# Editing an antibody Fv against a Caudoviricetes glutaredoxin domain-containing protein

Target sequence, possibly one domain of the full protein: MVKVYSKYNCKNCKQVKRLLKFSEIDYVEINVEDNEEAFKYVKEELGFSNLPVIVAQDVEPFEFNSIKVNEFVKSHAHG

Starting Fv: VH: QVQLVQSGAEVKKPGASVKVSCKASGYSTDPNYIHWVRQAPGQGLEWMGYIYVENGYPKYNEKFRGKATMTSDTSASTAYMELSSLRSDDTAVYYCARLNVFYLSLDYWGQGTTVTVSS VL: DIVMTQSPSTLSASVGDRVTITCKASQDIDDELAWYQQKPGKAPKLLISDADDLDSGVPSRFSGSGSGTEFTLTISSLQPDDFATYFCQQYYSKPWTFGQGTKLEIK

Predicted starting complex, target first:
Amino acid sequence: MVKVYSKYNCKNCKQVKRLLKFSEIDYVEINVEDNEEAFKYVKEELGFSNLPVIVAQDVEPFEFNSIKVNEFVKSHAHG
Amino acid sequence: QVQLVQSGAEVKKPGASVKVSCKASGYSTDPNYIHWVRQAPGQGLEWMGYIYVENGYPKYNEKFRGKATMTSDTSASTAYMELSSLRSDDTAVYYCARLNVFYLSLDYWGQGTTVTVSS
Amino acid sequence: DIVMTQSPSTLSASVGDRVTITCKASQDIDDELAWYQQKPGKAPKLLISDADDLDSGVPSRFSGSGSGTEFTLTISSLQPDDFATYFCQQYYSKPWTFGQGTKLEIK
């Protein structure tokens, strides 16, 4: 299960979600502005401040970084 | 800078097949999705599908399923499209284009390959 | 399939004119629309992504707007290099579809 932590009015969040959808990678979006527990998880437990944050089984959680997003897509797109 | 260079023009008879190549050159770390777009003479643009070059996985516009076969050679950074059972209405310019993975628009285009099908 | 309808089909204008080309989608496509310019014998060239984001190197006289089902491409002051055919394209839902094109001609 791929989780995408996002916020409102986030261009990088929109672009990453769209790329995952295009790549046929299923994900669940969790908006941290609507979910205080999710905000604390991302900020306090993971220590991230840049959205979107991707959490998936078998990979280290990462905050937004276009290279890491591209690597994630390359390893998870079809196959 | 990314460049897409396509194979040369082809003249074919009805019933034949043709294979068009699209070689990517230049540096890029992005996932390499190569799309194919056709343009019949005096007509608009028609999306045919794409191939993810790295693993050879194609996705077709259903209109072209069975007509087009998309493949790739990852080591050569080359995408191919084969058109089978050619008919005169397959006469067109065939473009390859690269996906901008963050916008999903087509940011680099090959020069086009003219395929002419005539008796 | 999402049908993209451009208007007008042909537009005659003079250098220095402000022109507007319209693209209508048969359903809501958010802002997932690109504009391309094509000159005779050449491949299309990307101008705008996401309805209003100019591609790198595209002159600032080009601008786009719209969301949902109606979109416009505006050229604020036509230059000789701008006489071409323009296509909109949606990438909201597969299959990707293009508008039928608008030919911009010198008056």

The site was largely helical. Target F22 lay among aromatic and aliphatic side chains from both antibody chains. On one side, basic K11, K14 and R18 faced light-chain carboxylates; on the other, N70, V73, K74, A77 and H78 met CDR-H1 and CDR-H2.

Antibody residues carry H: or L: and are numbered sequentially along each chain; target residues have no prefix. All structures and binding outcomes here were computed, not measured.

## Round 1: H:Y52I + H:V101Y

Of the two, this variant and the starting design, the better predicted binder was the start, which remained the incumbent, or best design so far. H:Y52 had rested against A77, whereas isoleucine found no steady partner. H:Y101 kept the valine's contact with L19 and reached N70, but L:E32 traded its R18 salt bridge for one with K21. Either the lost ring or the added bulk could have been responsible.

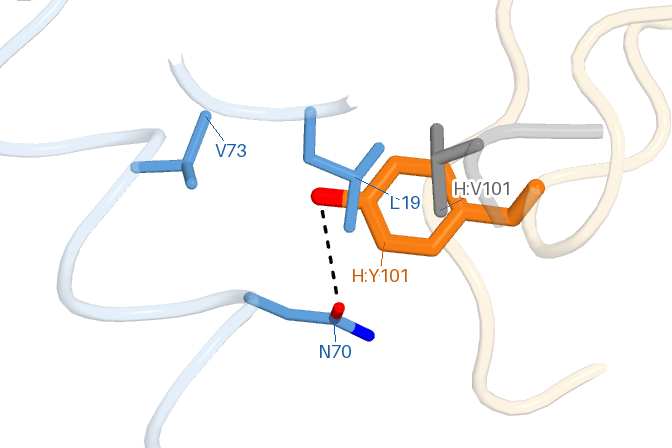
H:V101Y near L19, N70 and V73, with the old side chain gray, the new one orange and target residues blue. The close-ups each come from a single predicted structure, whose polar contacts are dashed; the description keeps to bonds found in a majority of the models.

## Round 2: L:D31N + L:W96R

This pair was predicted to bind more tightly than the incumbent and was carried forward. In CDR-L1, the salt bridge from L:D31 to K14 became a hydrogen bond from asparagine, so a neutral amide could still engage the lysine. L:R96 gave up the tryptophan's packing against F22, while H:Y33 and H:Y52 gained contacts with H78. Better seating of the heavy chain may explain the gain, though neither edit was isolated.

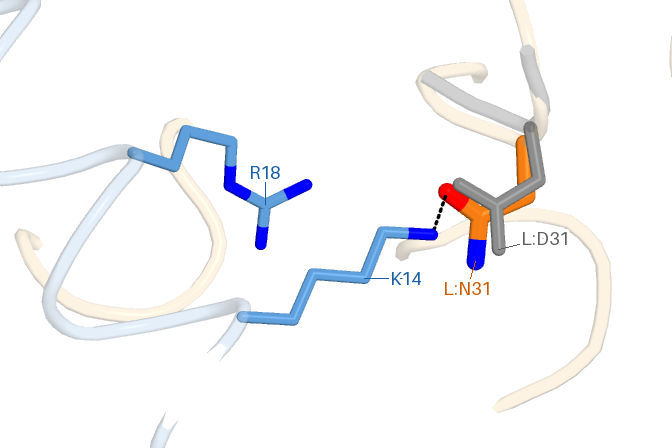
L:D31N beside target K14 and R18.

## Round 3: H:P31S + H:Y103T

The predicted effect on binding, judged against the incumbent, was a large reduction. H:P31 had fitted against N70, V73 and K74, and H:Y103 had hydrogen-bonded to K11. The variant could not be placed reliably, so its contacts were unknown. Serine lacks proline's rigid, nonpolar ring and threonine lacks tyrosine's reach; either could have mattered.

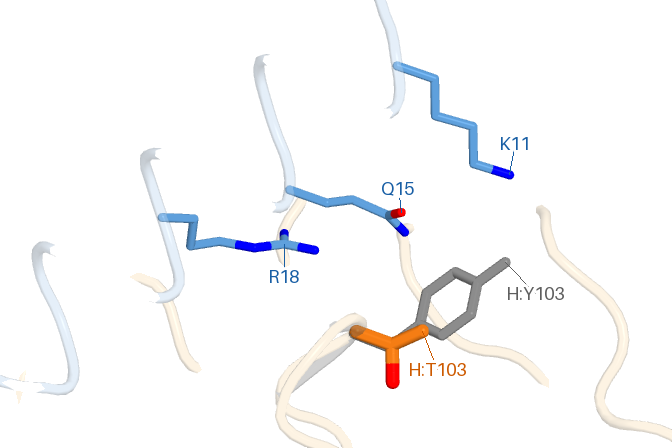
H:Y103T near K11, Q15 and R18, with the variant laid onto the incumbent's pose.

## Round 4: H:E54D + L:D50T

As modelled, these edits appeared to impair binding severely. H:E54 only grazed K74, as did its replacement. L:D50, however, had formed a salt bridge with R18, which neutral threonine could not supply. R18 turned to L:D30 and L:N31, and H:F102 lost its backbone hydrogen bond to R18 and its packing against S66 and V69. I suspect L:D50 had helped position the arginine for CDR-H3.

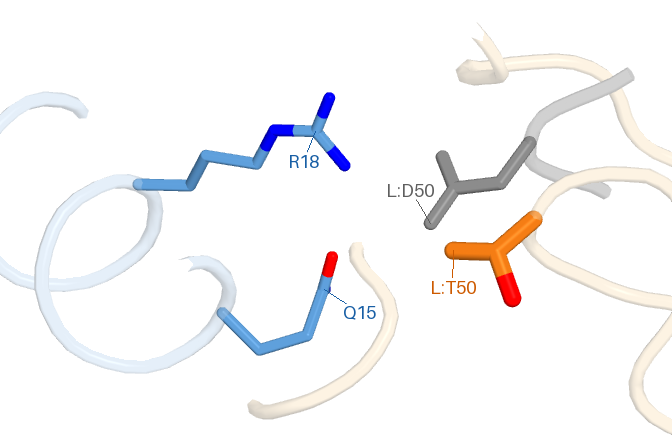
L:D50T beside target Q15 and R18.

## Round 5: H:Y52F + L:E32D

This variant looked like a far worse binder than the incumbent in the prediction. H:F52 retained A77 but lost H78, which also slipped away from H:Y33. L:D32 preserved the salt bridge with R18 but, being one methylene shorter, no longer packed against it. Charge alone may have been insufficient there, although this round could not separate the two edits.

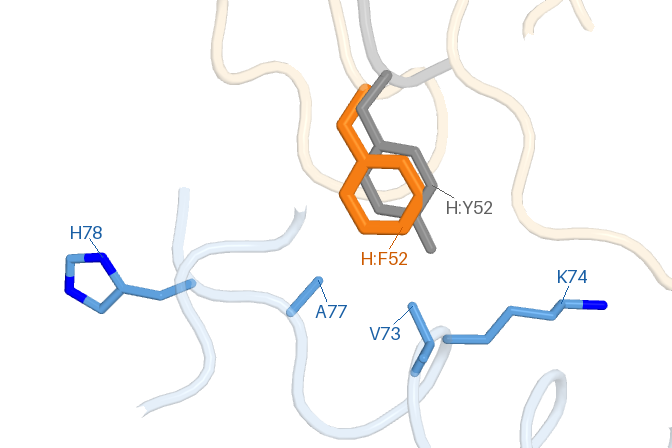
H:Y52F with target V73, K74, A77 and H78.

## Round 6: H:Y33T + H:F102R

When these edits entered the incumbent, predicted binding weakened sharply. H:Y33 had packed against F22 and H78 while hydrogen-bonding to S23 and H78; H:F102 had covered Q15, S66 and V69. No dependable pose emerged for the variant. Removing two well-used rings, and adding a positive charge near a basic surface, was plausibly too much.

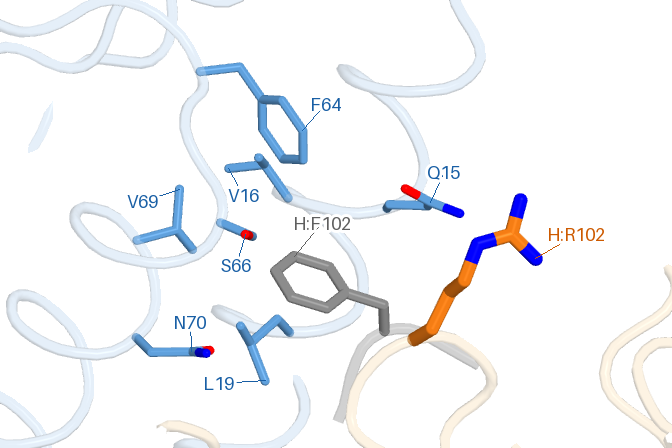
H:F102R among target Q15, L19, F64, S66 and V69.

## Round 7: H:D30F + H:P31T

Between this variant and the incumbent, the incumbent was by far the better predicted binder. H:F30 replaced the aspartate's hydrogen bond to N70 with packing against S66 and N70. H:T31 merely brushed N70, giving up the proline's fit against V73 and K74. The new aromatic surface apparently did not make up for what CDR-H1 had lost.

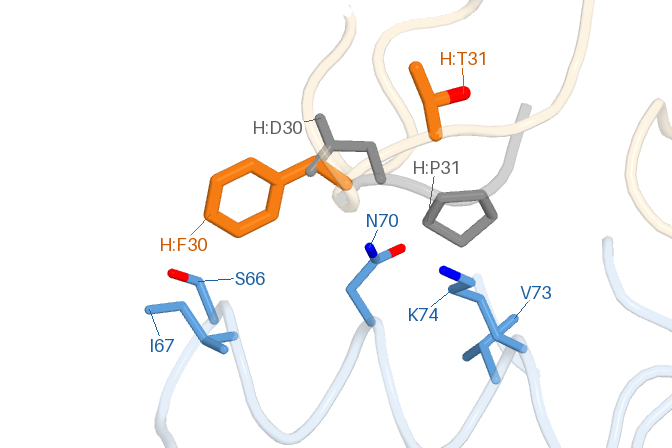
H:D30F + H:P31T facing S66, N70, V73 and K74.

## Round 8: H:L104Q + L:D30Q

Binding was computed to be much looser than the incumbent's. H:L104 had lain against both R18 and F22, but polar glutamine kept only R18. Meanwhile, L:Q30 made just a glancing contact with K14, where the aspartate had formed a salt bridge. A hydrophobic contact and a charge pair disappeared together, and both may have counted.

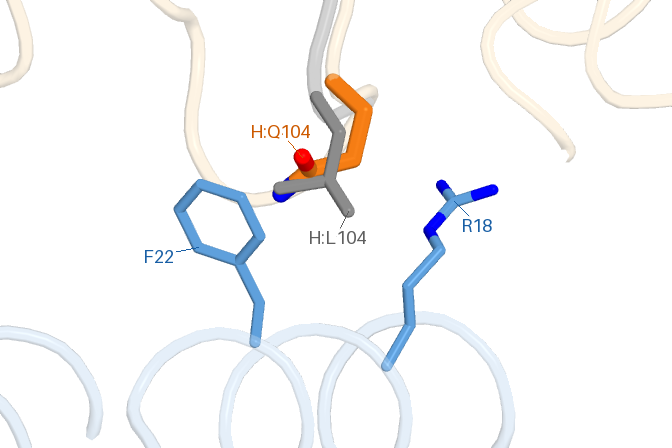
H:L104Q beside target R18 and F22.

## Round 9: H:F102H + L:D50S

Relative to the incumbent, the modelled effect was a steep drop in binding. The variant's placement was too uncertain to read contacts from. Histidine offered a smaller, more polar ring where H:F102 had met Q15, S66 and V69, and serine removed a charge that had paired with R18. Both positions had already featured in large losses, always alongside another edit.

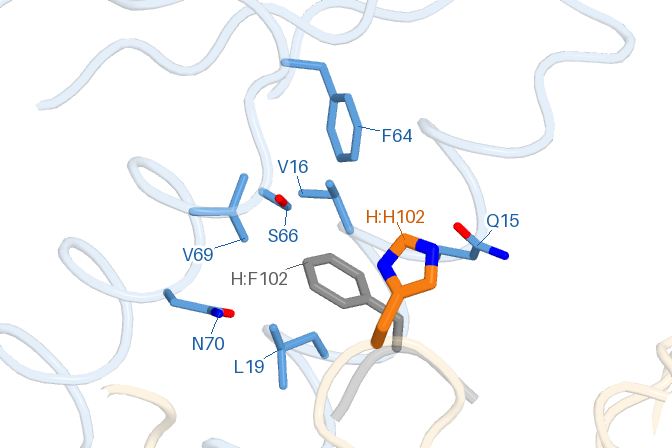
H:F102H among target Q15, L19, F64, S66 and V69.

## Round 10: H:Y52T + H:Y57F

This CDR-H2 pair appeared to harm predicted binding greatly. H:T52 lost the ring's contacts with A77 and H78. Without its hydroxyl, H:F57 no longer hydrogen-bonded to E24 and lay against A77, H78 and G79. The pose shifted, pulling H:T29 off K74 and H:P31 off V73 and K74, which suggested that these tyrosines had helped keep the neighbouring loop in register.

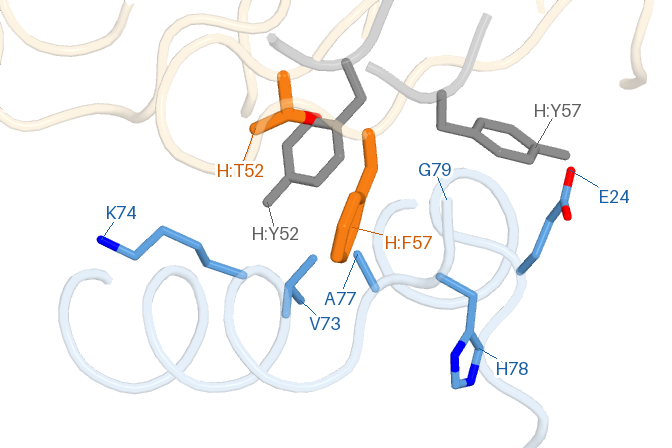
H:Y52T + H:Y57F near E24, A77, H78 and G79.

## Round 11: H:P58A + H:D107A

The double alanine variant looked like a better binder in the prediction and became the incumbent. Neither position held a steady target contact before or after. Elsewhere, the H:F102 backbone gained a hydrogen bond to Q15, and H:K59 lost its salt bridge with E24. An indirect effect on loop shape was possible, but the contacts did not explain the improvement.

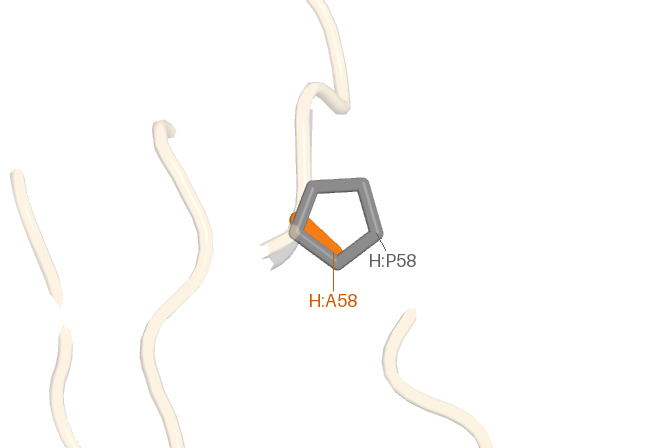
H:P58A, with no target residue close enough to be drawn.

## Round 12: H:D30Y + H:L99Y

With these two tyrosines introduced, expected binding fell far below the incumbent's. H:Y30 lay against N70 without the aspartate's hydrogen bond. H:Y99 still met F22, as leucine had, but the H:Y103 backbone lost a hydrogen bond to R18. The cost may have come from the missing polar contact at N70, from crowding in CDR-H3, or from both.

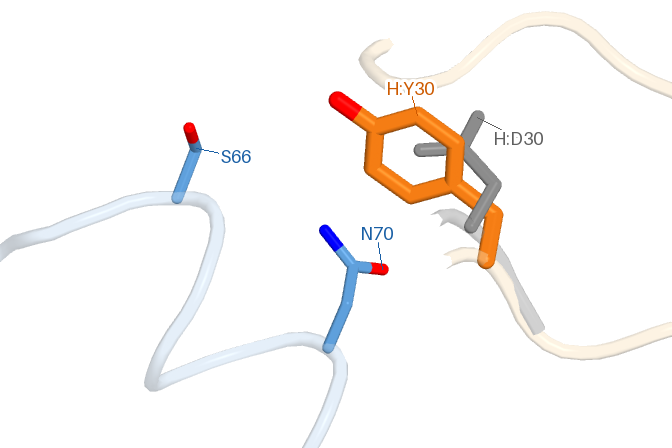
H:D30Y beside target S66 and N70.

## Round 13: H:E54V + H:N55L

Of the two designs, the incumbent was predicted to bind much better. H:E54 had only skimmed K74, and H:N55 had skimmed A77 and H78. Such light contacts did not explain so large a loss, and the variant gave no trustworthy pose. Perhaps this CDR-H2 turn needed polar residues for its shape or solvation.

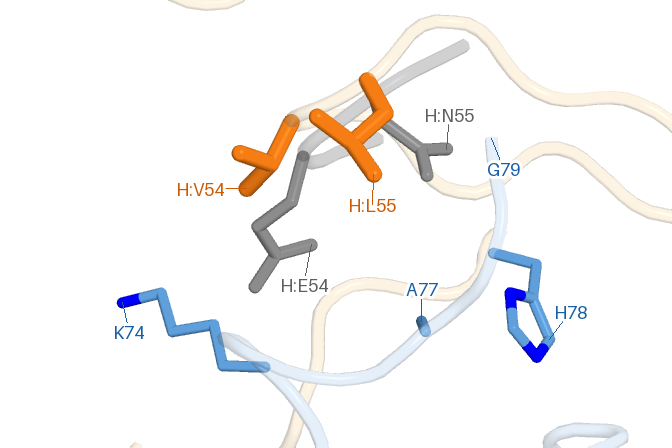
H:E54V + H:N55L near K74, A77, H78 and G79.

## Round 14: H:D30A + H:P31N

This variant was predicted to bind far more loosely than the incumbent. Alanine could not keep the side-chain hydrogen bond to N70, and H:N31 left the proline's patch on N70, V73 and K74 for a faint contact with L19. H:T29 also lost its backbone bond to K74. As in round 7, replacing this Asp-Pro pair seemed to unseat CDR-H1.

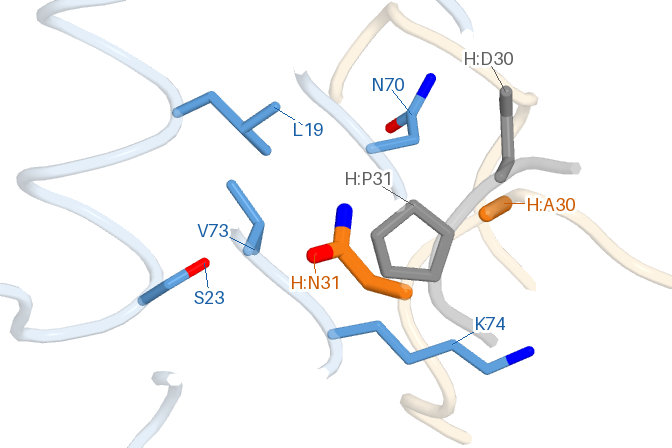
H:D30A + H:P31N with target L19, N70, V73 and K74.

## Round 15: H:Y103Q + H:L104W

The computed effect was a reduction in binding relative to the incumbent. H:Q103 stayed just within reach of R18 but lost the backbone hydrogen bond to it. H:W104 kept the leucine's contacts with R18 and F22 and added L19, while H:L99 came off F22. The larger ring may have gained its surface at a neighbour's expense.

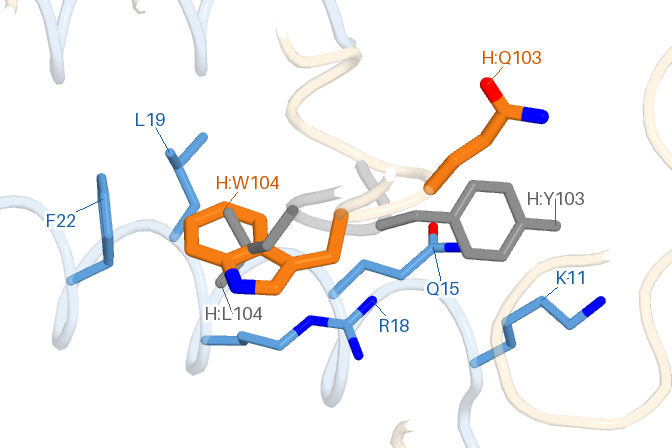
H:Y103Q + H:L104W facing K11, Q15, R18, L19 and F22.

## Round 16: H:Y52F + L:Y91V

Modelled together, these edits appeared to enhance binding, and both were kept. H:F52 held both A77 and H78, so that packing did not require the hydroxyl. L:Y91 had only brushed R18, and valine made no steady contact. H:E54 settled against K74 and L:R96 against F22, although CDR-H3 gave up backbone bonds from H:F102 to Q15 and H:Y103 to R18. Since H:Y52F also appeared in round 5, its partner edit or the intervening alanines probably decided the difference.

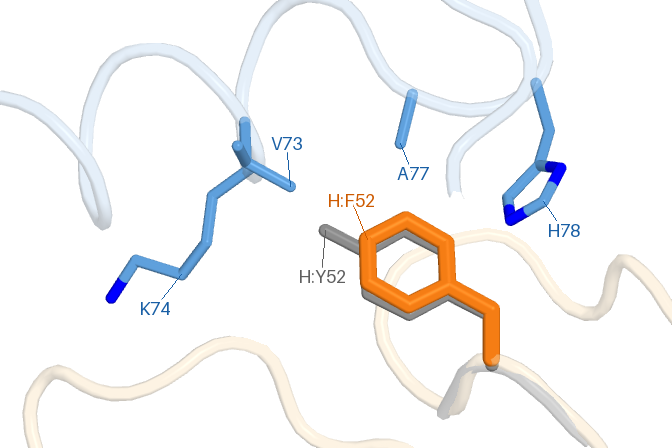
H:Y52F beside target V73, K74, A77 and H78.

## Round 17: H:Y33F + L:N31L

In the prediction, this variant looked like a worse binder than the incumbent. H:F33 kept F22 but lost the hydrogen bonds to S23 and H78, along with its packing on H78. L:L31 could not hydrogen-bond to K14 and only grazed K14 and R18. Both edits removed polar groups that had partners, the likely source of the loss.

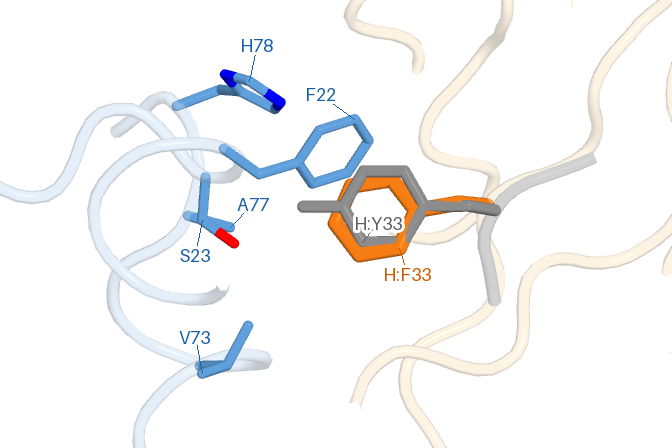
H:Y33F near target F22, S23 and H78.

## The final design and what the target wants

The best design came from round 16 and was predicted to bind far better than the start, with a confidently modelled interface. It carried H:Y52F + H:P58A + H:D107A + L:D31N + L:Y91V + L:W96R.

Final Fv: VH: QVQLVQSGAEVKKPGASVKVSCKASGYSTDPNYIHWVRQAPGQGLEWMGYIFVENGYAKYNEKFRGKATMTSDTSASTAYMELSSLRSDDTAVYYCARLNVFYLSLAYWGQGTTVTVSS VL: DIVMTQSPSTLSASVGDRVTITCKASQDIDNELAWYQQKPGKAPKLLISDADDLDSGVPSRFSGSGSGTEFTLTISSLQPDDFATYFCQQVYSKPRTFGQGTKLEIK

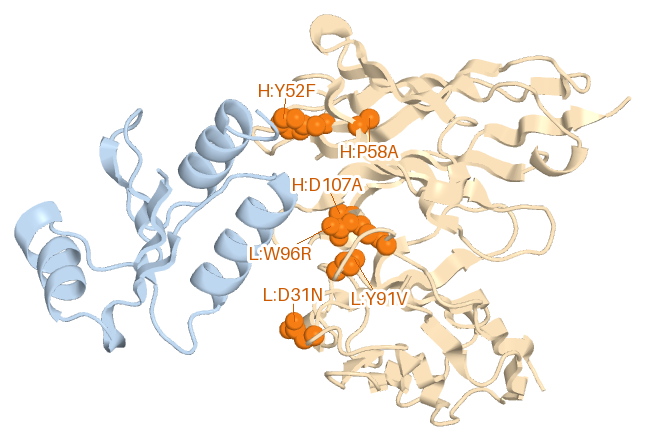
The final complex, with the target pale blue, the binder pale orange and side chains that differ from the start as orange spheres.

Because edits always came in pairs, preferences at single positions remained inferences. At the centre, the predictions favored a hydrophobic collar around F22, built from H:Y33, H:Y50, H:L99 and H:L104, with H:V101 on L19 and H:F102 across Q15, S66 and V69. Variants that enlarged the aliphatic residues to aromatics fared worse, even when they added contacts.

Along the basic helix, the predictions favored carboxylates: L:E32 and L:D50 for R18, L:D30 for K14 and the unedited L:D53 for K11. A neutral hydrogen-bonding partner served at L:N31, and H:Y103 reached K11.

On the opposite flank, they favored H:D30 bonding to N70, the rigid H:P31 against V73 and K74, and an aromatic ring at H:52 over A77 and H78. That ring could do without a hydroxyl, whereas tyrosine remained preferable at H:33 and H:57, which bonded to S23, H78 and E24.

The changes to avoid, by these predictions, were shortening or neutralizing the acids around R18, replacing the CDR-H1 Asp-Pro pair, putting polar residues at H:102 or H:104, and making the CDR-H2 turn hydrophobic. The predicted gains came from pairs that left these anchors in place and changed the residues around them.